User: What is the target, and where does the binder sit on it?

Expert: The target is Tai4 from Brucellaceae, an immunity protein against a type VI secretion system amidase. The site is mostly helical, with an adjoining loop, and combines hydrophobic patches with charged side chains. All structures and outcomes here are computational predictions, and none comes from an experiment.

User: These are the starting sequences.

Target: MSRFMLTAVVPALFLSITPASADALDTSFKLALYPYAVLKRAAVTCDKPISEYIDYKTRVMEILGKIPDANLRAADRDLEEHYESEARYDLECTDVLLDLYQQTKSSNAERSLKSLNDAVNRKLRE

Minibinder, 65 residues: MRRRRRRREREARLLLLFRDFYDAFLEAYRESHGEDYDSPDLQAFREEFEEFKRRYRRFFRRYRF

The two are predicted to dock like this:
Amino acid sequence: MSRFMLTAVVPALFLSITPASADALDTSFKLALYPYAVLKRAAVTCDKPISEYIDYKTRVMEILGKIPDANLRAADRDLEEHYESEARYDLECTDVLLDLYQQTKSSNAERSLKSLNDAVNRKLRE
Amino acid sequence: MRRRRRRREREARLLLLFRDFYDAFLEAYRESHGEDYDSPDLQAFREEFEEFKRRYRRFFRRYRF
Repeated sequence: MSRFMLTAVVPALFLSITPASADALDTSFKLALYPYAVLKRAAVTCDKPISEYIDYKTRVMEILGKIPDANLRAADRDLEEHYESEARYDLECTDVLLDLYQQTKSSNAERSLKSLNDAVNRKLRE
Repeated sequence: MRRRRRRREREARLLLLFRDFYDAFLEAYRESHGEDYDSPDLQAFREEFEEFKRRYRRFFRRYRF
């Protein structure tokens, strides 16, 4: 009954105790976990380019790296752990997965990156 | 038979992943801009999710995990 791995994700984000920009950052990072899982699953299961999930993760890390002393190793671990938790089921390249992949590639990855970037920039202006 | 049931559960899991993304995005958006803030980006995202729900209407009305 690990209710929410959010608490495990947050040791570098003690800022989540304050509800203002720290909450927005935590929420935006949680959001960013989903496109990574989809892009990587599509690469593994549907032979989509591995560069797509690698480049996405690189952009996440570049955004987080704007924060002094950001715990990028914890962020990397959280991205991979979320992917692995979603990949534990039998994997087939279904039309559903391809549909999610296309929506992620065409729009949702950029939405999550924009949300994360906005949250980081807000935190830096405090 | 069990294989068919597992395939449907995996597909359901994927559909729930997008619903979870949608919910998380709305939460992040609200925390950044306030509960009543609306924008063309949010409107476009809602329309995309409504289209997704129509495409998988049978699942979203009857079958969830």

How do they meet?

Expert: The binder's first helix runs from the target loop around Glu92, past Val96, Leu100, Tyr34 and Leu31, to Thr27. Its second helix faces target Asp99 and Arg111. Every mutation is in the binder, and each mutant is compared with the parent, the best design so far.

User: What happens with threonine in place of Arg13 and lysine in place of Asp41?

Expert: The pair is predicted to impair binding. In the parent, Arg13 forms a salt bridge with target Glu86 and rests against Tyr89, while Asp41 grazes target Arg111. The mutant cannot be placed reliably. Losing the bridge or bringing positive charges together could be responsible, but the effects cannot be separated.

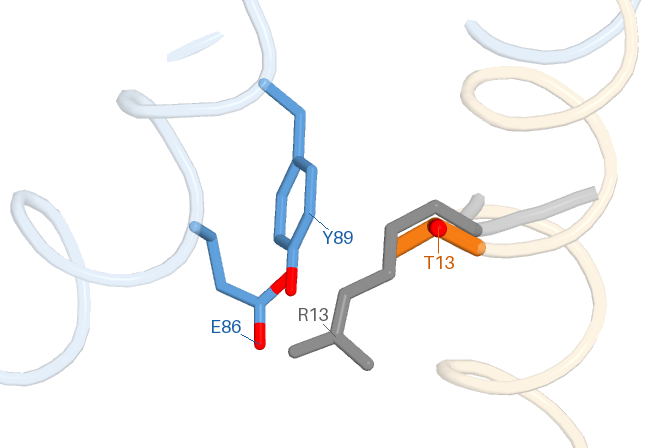
Threonine in place of Arg13 near target Glu86 and Tyr89, with the old side chain gray, the new one orange and target residues blue. Dashes in these pictures mark polar contacts in a single prediction; some don't hold up in repeat predictions, and the text doesn't count them.

User: And tyrosine in place of Glu31?

Expert: This is predicted to be tolerated. The glutamate's hydrogen bond to target Thr27 gives way to ring contacts with Asp23 and Ala24, apparently an even trade. The parent stays.

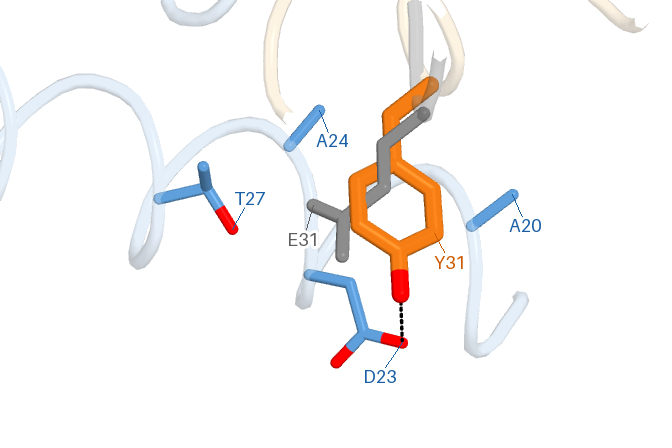
Tyrosine in place of Glu31, with target Ala20, Asp23, Ala24 and Thr27.

User: What about serine in place of Phe21?

Expert: It is predicted to be damaging. The phenyl ring nestles among target Leu31, Tyr34, Pro35 and Asn108, whereas serine reaches only Tyr34. A small polar side chain probably leaves this largely hydrophobic pocket underfilled.

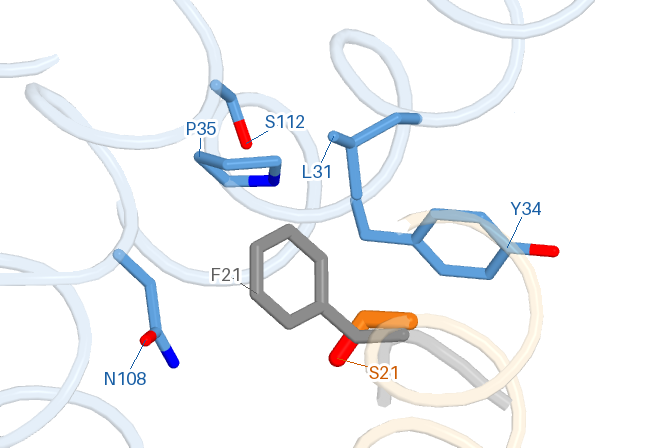
Serine in place of Phe21, with target Leu31, Tyr34, Pro35, Asn108 and Ser112.

User: Does methionine in place of Leu15 matter?

Expert: Predicted binding is essentially unchanged. Both side chains are hydrophobic and lean on target Val96, so they seem to do the same job. Leucine remains.

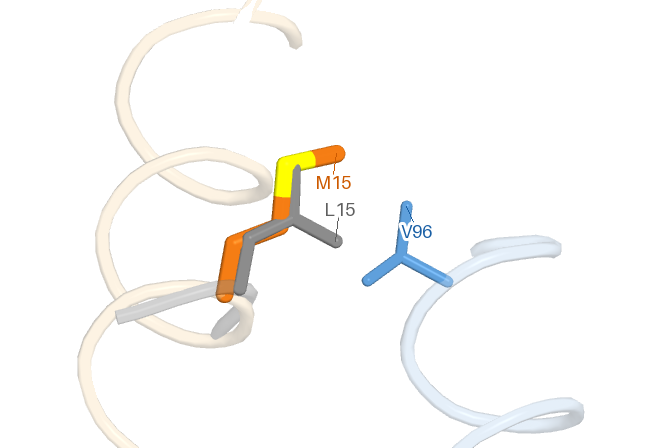
Methionine in place of Leu15, beside target Val96.

User: How about histidine in place of Arg10, with aspartate in place of Glu11?

Expert: Together they are predicted to improve binding, and this mutant becomes the parent. Arg10 touches target Tyr89 and Asp90 and forms a salt bridge with Glu92; histidine instead lies against Leu91 and Glu92. Aspartate keeps the glutamate's contacts with target Thr94 and Val96 and adds a hydrogen bond to Thr94. Shorter side chains may fit this loop better, though neither mutation can be credited alone.

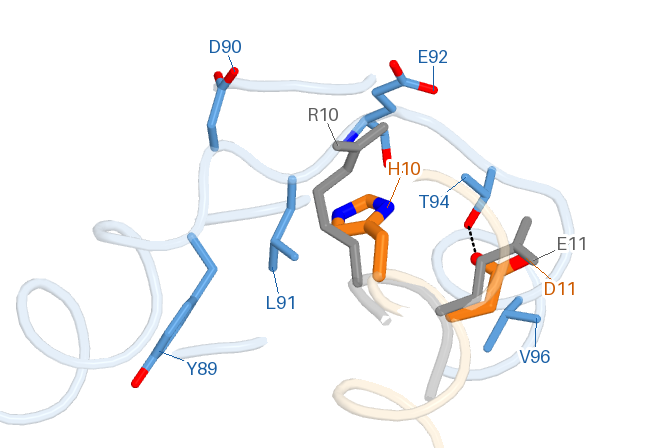
Histidine and aspartate in place of Arg10 and Glu11, with target Tyr89, Asp90, Leu91, Glu92, Thr94 and Val96.

User: What does isoleucine in place of Arg13 do?

Expert: It is predicted to impair binding. In this parent, Arg13 both touches target Tyr89 and hydrogen-bonds to it. Isoleucine keeps the contact but has no polar group for the bond, which may explain the loss.

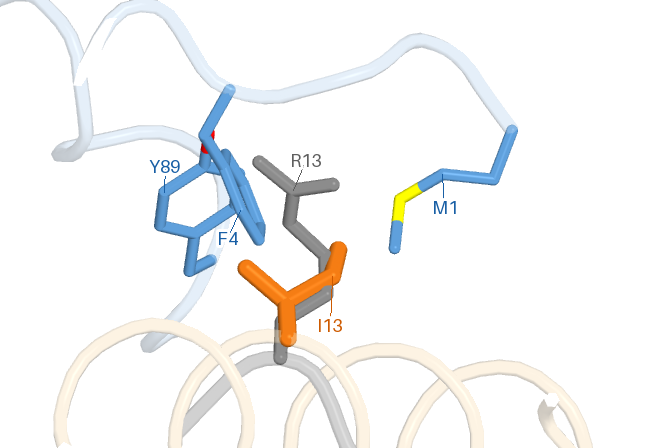
Isoleucine in place of Arg13, with target Met1, Phe4 and Tyr89.

User: And tryptophan in place of Asp41?

Expert: The mutation is predicted to be severely damaging, and the mutant has no dependable modelled position on the target. Asp41 only brushes target Arg111, so its contacts do not explain an effect this large.

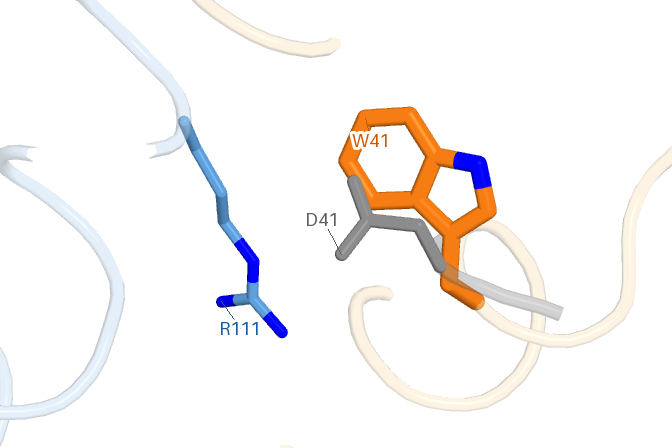
Tryptophan in place of Asp41, near target Arg111.

User: What about valine in place of Leu14, with lysine in place of Phe21?

Expert: This combination is predicted to impair binding greatly. Leu14 normally sits against target Val96, Leu97 and Leu100, and Phe21 fills the pocket by Leu31 and Tyr34. No trustworthy arrangement emerges for the mutant. Shortening one hydrophobic anchor and putting a charge on another could both hurt, in unknown proportions.

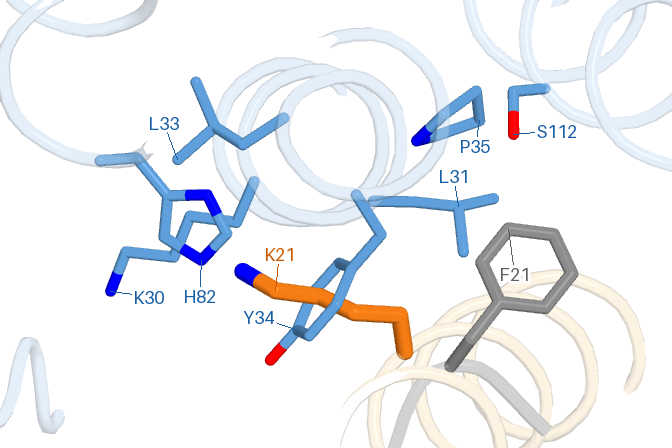
Lysine in place of Phe21, overlaid on the parent's pose, with target residues including Leu31, Tyr34 and Pro35.

User: How does methionine in place of Asp11 fare, with leucine in place of Tyr56?

Expert: The pair is predicted to be damaging. Methionine still touches target Thr94 and Val96 but loses the hydrogen bond to Thr94. Tyr56 contacts target Val96 and hydrogen-bonds to Asp99, while leucine makes no lasting contact. Binder Phe52 also leaves target Leu100. Either mutation could account for the decline.

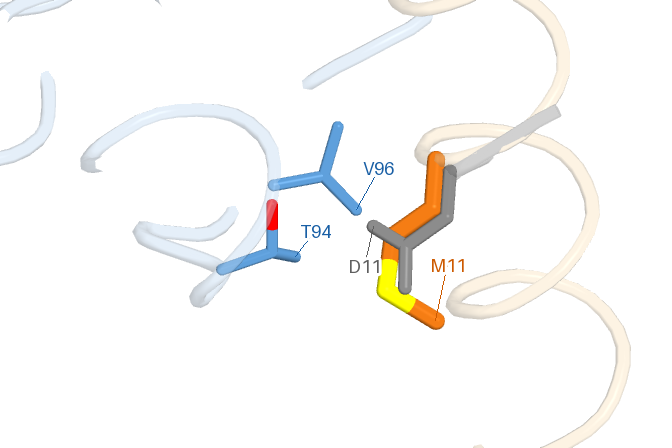
Methionine in place of Asp11, with target Thr94 and Val96.

User: What about tyrosine in place of Phe18?

Expert: It is predicted to be advantageous, and it joins the parent. The ring stays against target Leu100 and Gln103, and the new hydroxyl hydrogen-bonds to Gln103 and Asn108. Tyrosine seems to suit a spot where a hydrophobic surface borders polar amides.

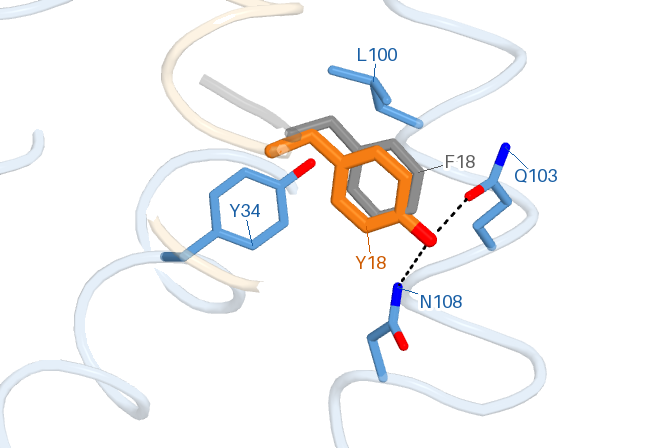
Tyrosine in place of Phe18, with target Tyr34, Leu100, Gln103 and Asn108.

User: And leucine in place of Ala24?

Expert: Leucine is predicted to improve binding and is carried forward. Alanine touches only target Leu31, while leucine also reaches Lys30 and Tyr34, probably filling spare room with hydrophobic surface. Nearby, binder Phe21 gains contact with target Ser112.

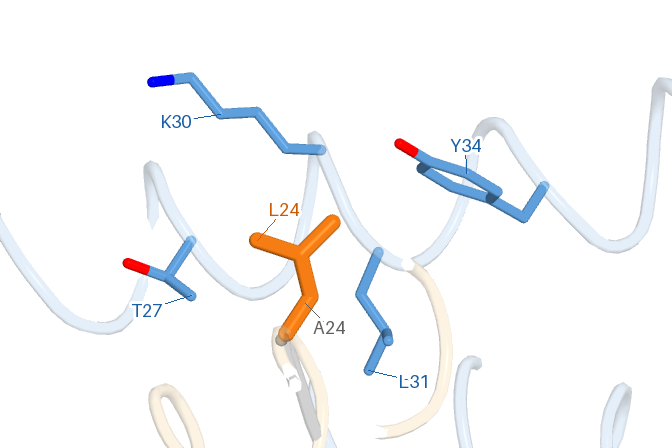
Leucine in place of Ala24, with target Thr27, Lys30, Leu31 and Tyr34.

User: What happens with histidine in place of Glu31?

Expert: The prediction hardly moves, so the parent stands. Here Glu31 hydrogen-bonds to target Thr27 and the backbone of Ala24. Histidine gives up those bonds but still touches Asp23 and Ala24, suggesting that the bonds add little.

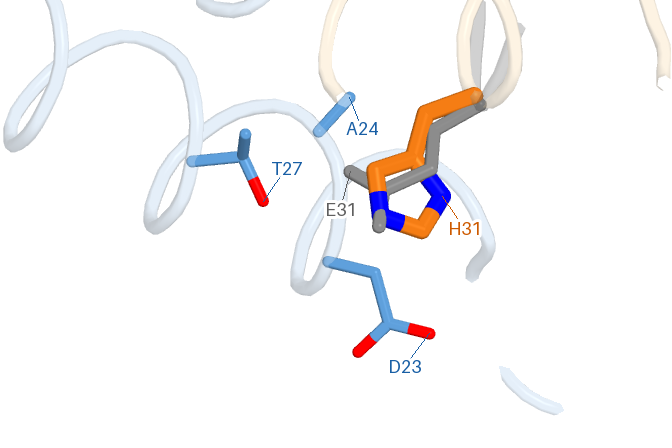
Histidine in place of Glu31, with target Asp23, Ala24 and Thr27.

User: What about tryptophan in place of Leu24?

Expert: Tryptophan is predicted to impair binding. It keeps leucine's contacts with target Lys30, Leu31 and Tyr34, reaches Thr27 and adds a hydrogen bond to Tyr34. Those contacts do not explain the loss, though the indole may be too bulky to sit comfortably.

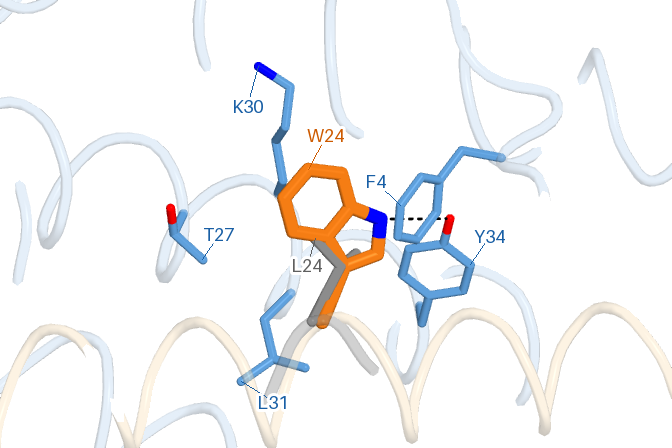
Tryptophan in place of Leu24, with target Phe4, Thr27, Lys30, Leu31 and Tyr34.

User: And arginine in place of Glu9?

Expert: The charge reversal is predicted to be tolerated. Neither side chain stays in touch with the target, which probably explains the indifference. Glutamate is kept.

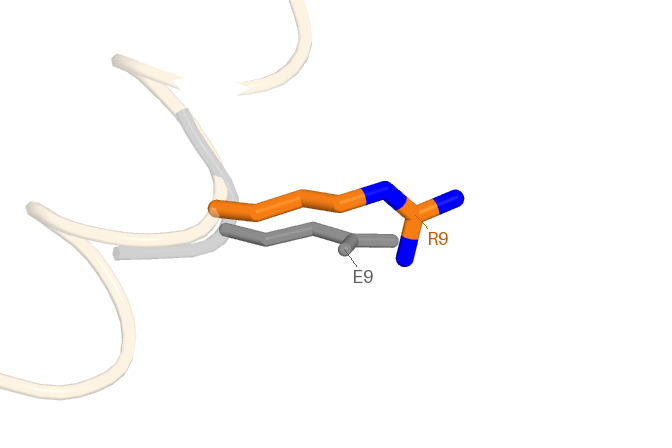
Arginine in place of Glu9, with no target residue close enough to be drawn.

User: What does tyrosine in place of Phe21 do?

Expert: Predicted binding stays about level, and phenylalanine remains. The ring still sits among target Leu31, Tyr34, Pro35 and Asn108, now with hydrogen bonds to Ser112 and the Asn108 backbone. These may only repay the cost of taking the hydroxyl out of water.

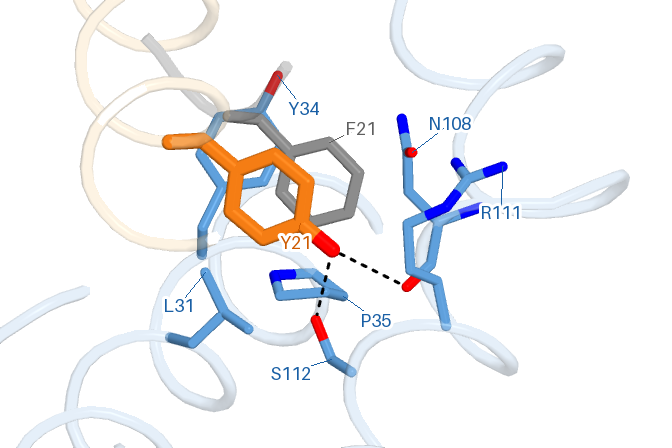
Tyrosine in place of Phe21, with target Leu31, Tyr34, Pro35, Asn108, Arg111 and Ser112.

User: How about arginine in place of Leu17, with lysine in place of Arg55?

Expert: Together they are predicted to be tolerated, without displacing the parent. Arginine keeps leucine's contacts with target Tyr34 and Glu86 and adds a salt bridge to Glu86. Lysine preserves the bridge from Arg55 to target Asp99. The extra charge pair brings no evident gain in this combination.

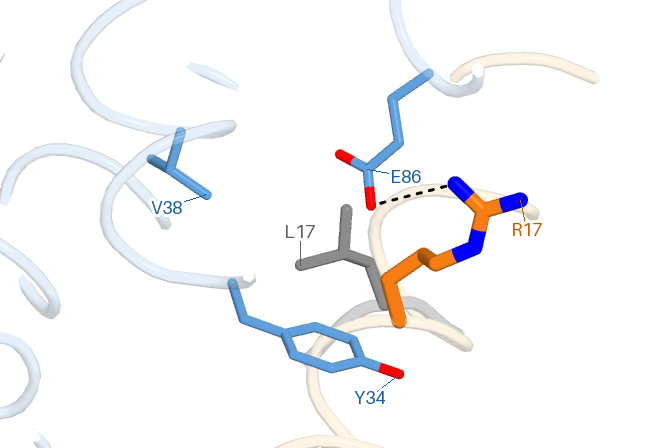
Arginine in place of Leu17, with target Tyr34, Val38 and Glu86.

User: And glutamate in place of Ser32?

Expert: It is predicted to make little difference. The backbone hydrogen bond from Ser32 to target Arg122 disappears, and glutamate lies against the like-charged Asp118. Water at this edge of the interface may soften the repulsion. Serine stays.

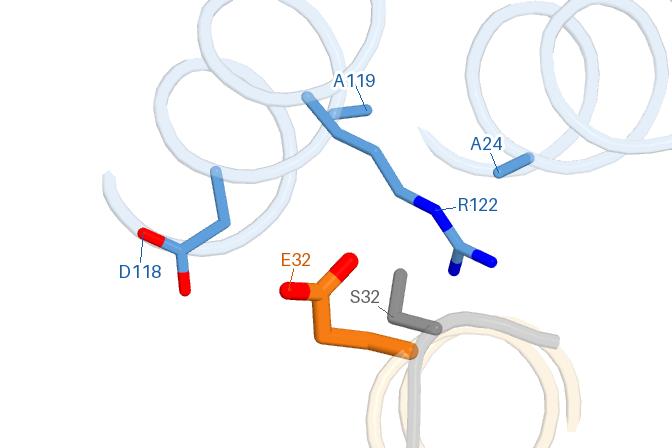
Glutamate in place of Ser32, with target Ala24, Asp118, Ala119 and Arg122.

User: What about glutamine in place of Glu27, with phenylalanine in place of Glu48?

Expert: This mutant is predicted to impair binding. Glutamine touches target Thr27 just as glutamate does, while phenylalanine trades the salt bridge with target Arg111 for contact with Gln103. The lost bridge is the likelier cause, although neither mutation is isolated.

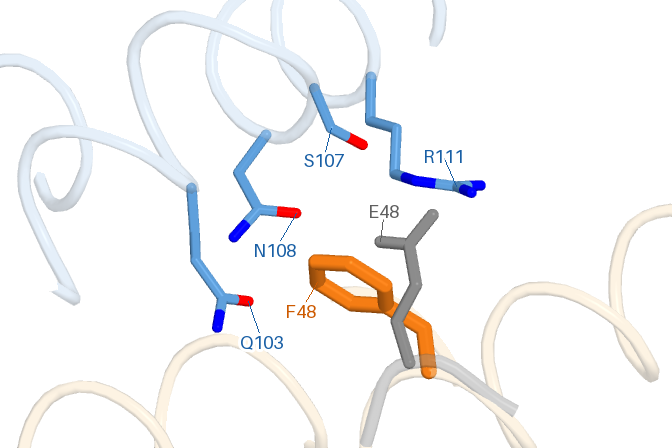
Phenylalanine in place of Glu48, with target Gln103, Ser107, Asn108 and Arg111.

User: And methionine in place of Glu31?

Expert: Methionine is predicted to be tolerated, leaving the parent as it is. It lies along target Asp23, Ala24 and Thr27 without the glutamate's hydrogen bonds, again suggesting that they are dispensable.

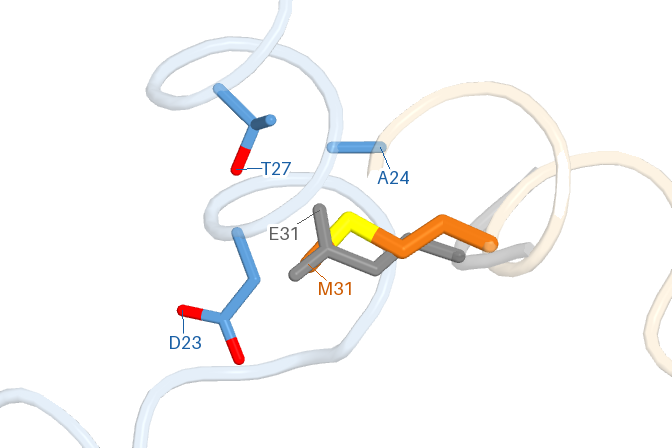
Methionine in place of Glu31, with target Asp23, Ala24 and Thr27.

User: Which design comes out best overall?

Expert: The one carrying His10, Asp11, Tyr18 and Leu24. It is predicted to bind far better than the starting design, and its interface is modelled with confidence.

Final sequence: MRRRRRRREHDARLLLLYRDFYDLFLEAYRESHGEDYDSPDLQAFREEFEEFKRRYRRFFRRYRF

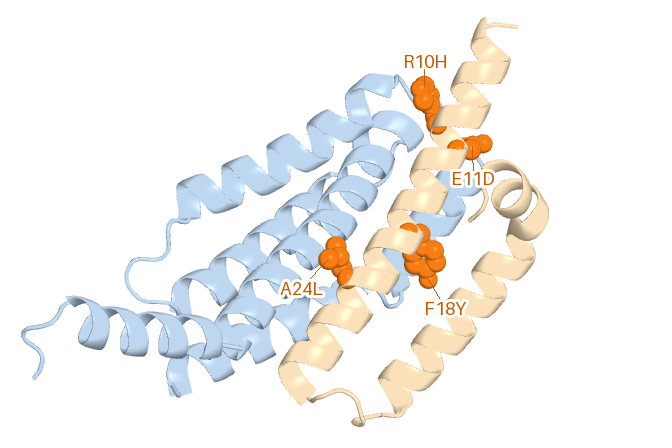
The final complex, with the target pale blue, the binder pale orange and side chains that differ from the start as orange spheres.

User: So what does this target want from a binder?

Expert: The predictions favor a hydrophobic stripe along the first helix. That means phenylalanine or tyrosine at binder position 21, in the pocket by target Leu31, Tyr34 and Pro35, and a medium-sized leucine at 24. At 18, they favor tyrosine, whose hydroxyl reaches target Gln103. Leu14 covers the target's Val96 and Leu100 patch, though its contribution is not isolated.

Around that stripe, they favor His10 and Asp11 together at the target loop, and Arg13 hydrogen-bonding to target Tyr89. On the second helix, Glu48 opposite target Arg111 and Tyr56 opposite target Asp99 look worth keeping, on evidence from paired mutations only. Binder positions 9, 15, 31 and 32 accept the substitutions tried.

The predictions argue against a small polar residue at 21, probably a charged one too, as well as isoleucine at 13 and tryptophan at 24 or 41. An added hydrogen bond or salt bridge does not by itself ensure better predicted binding.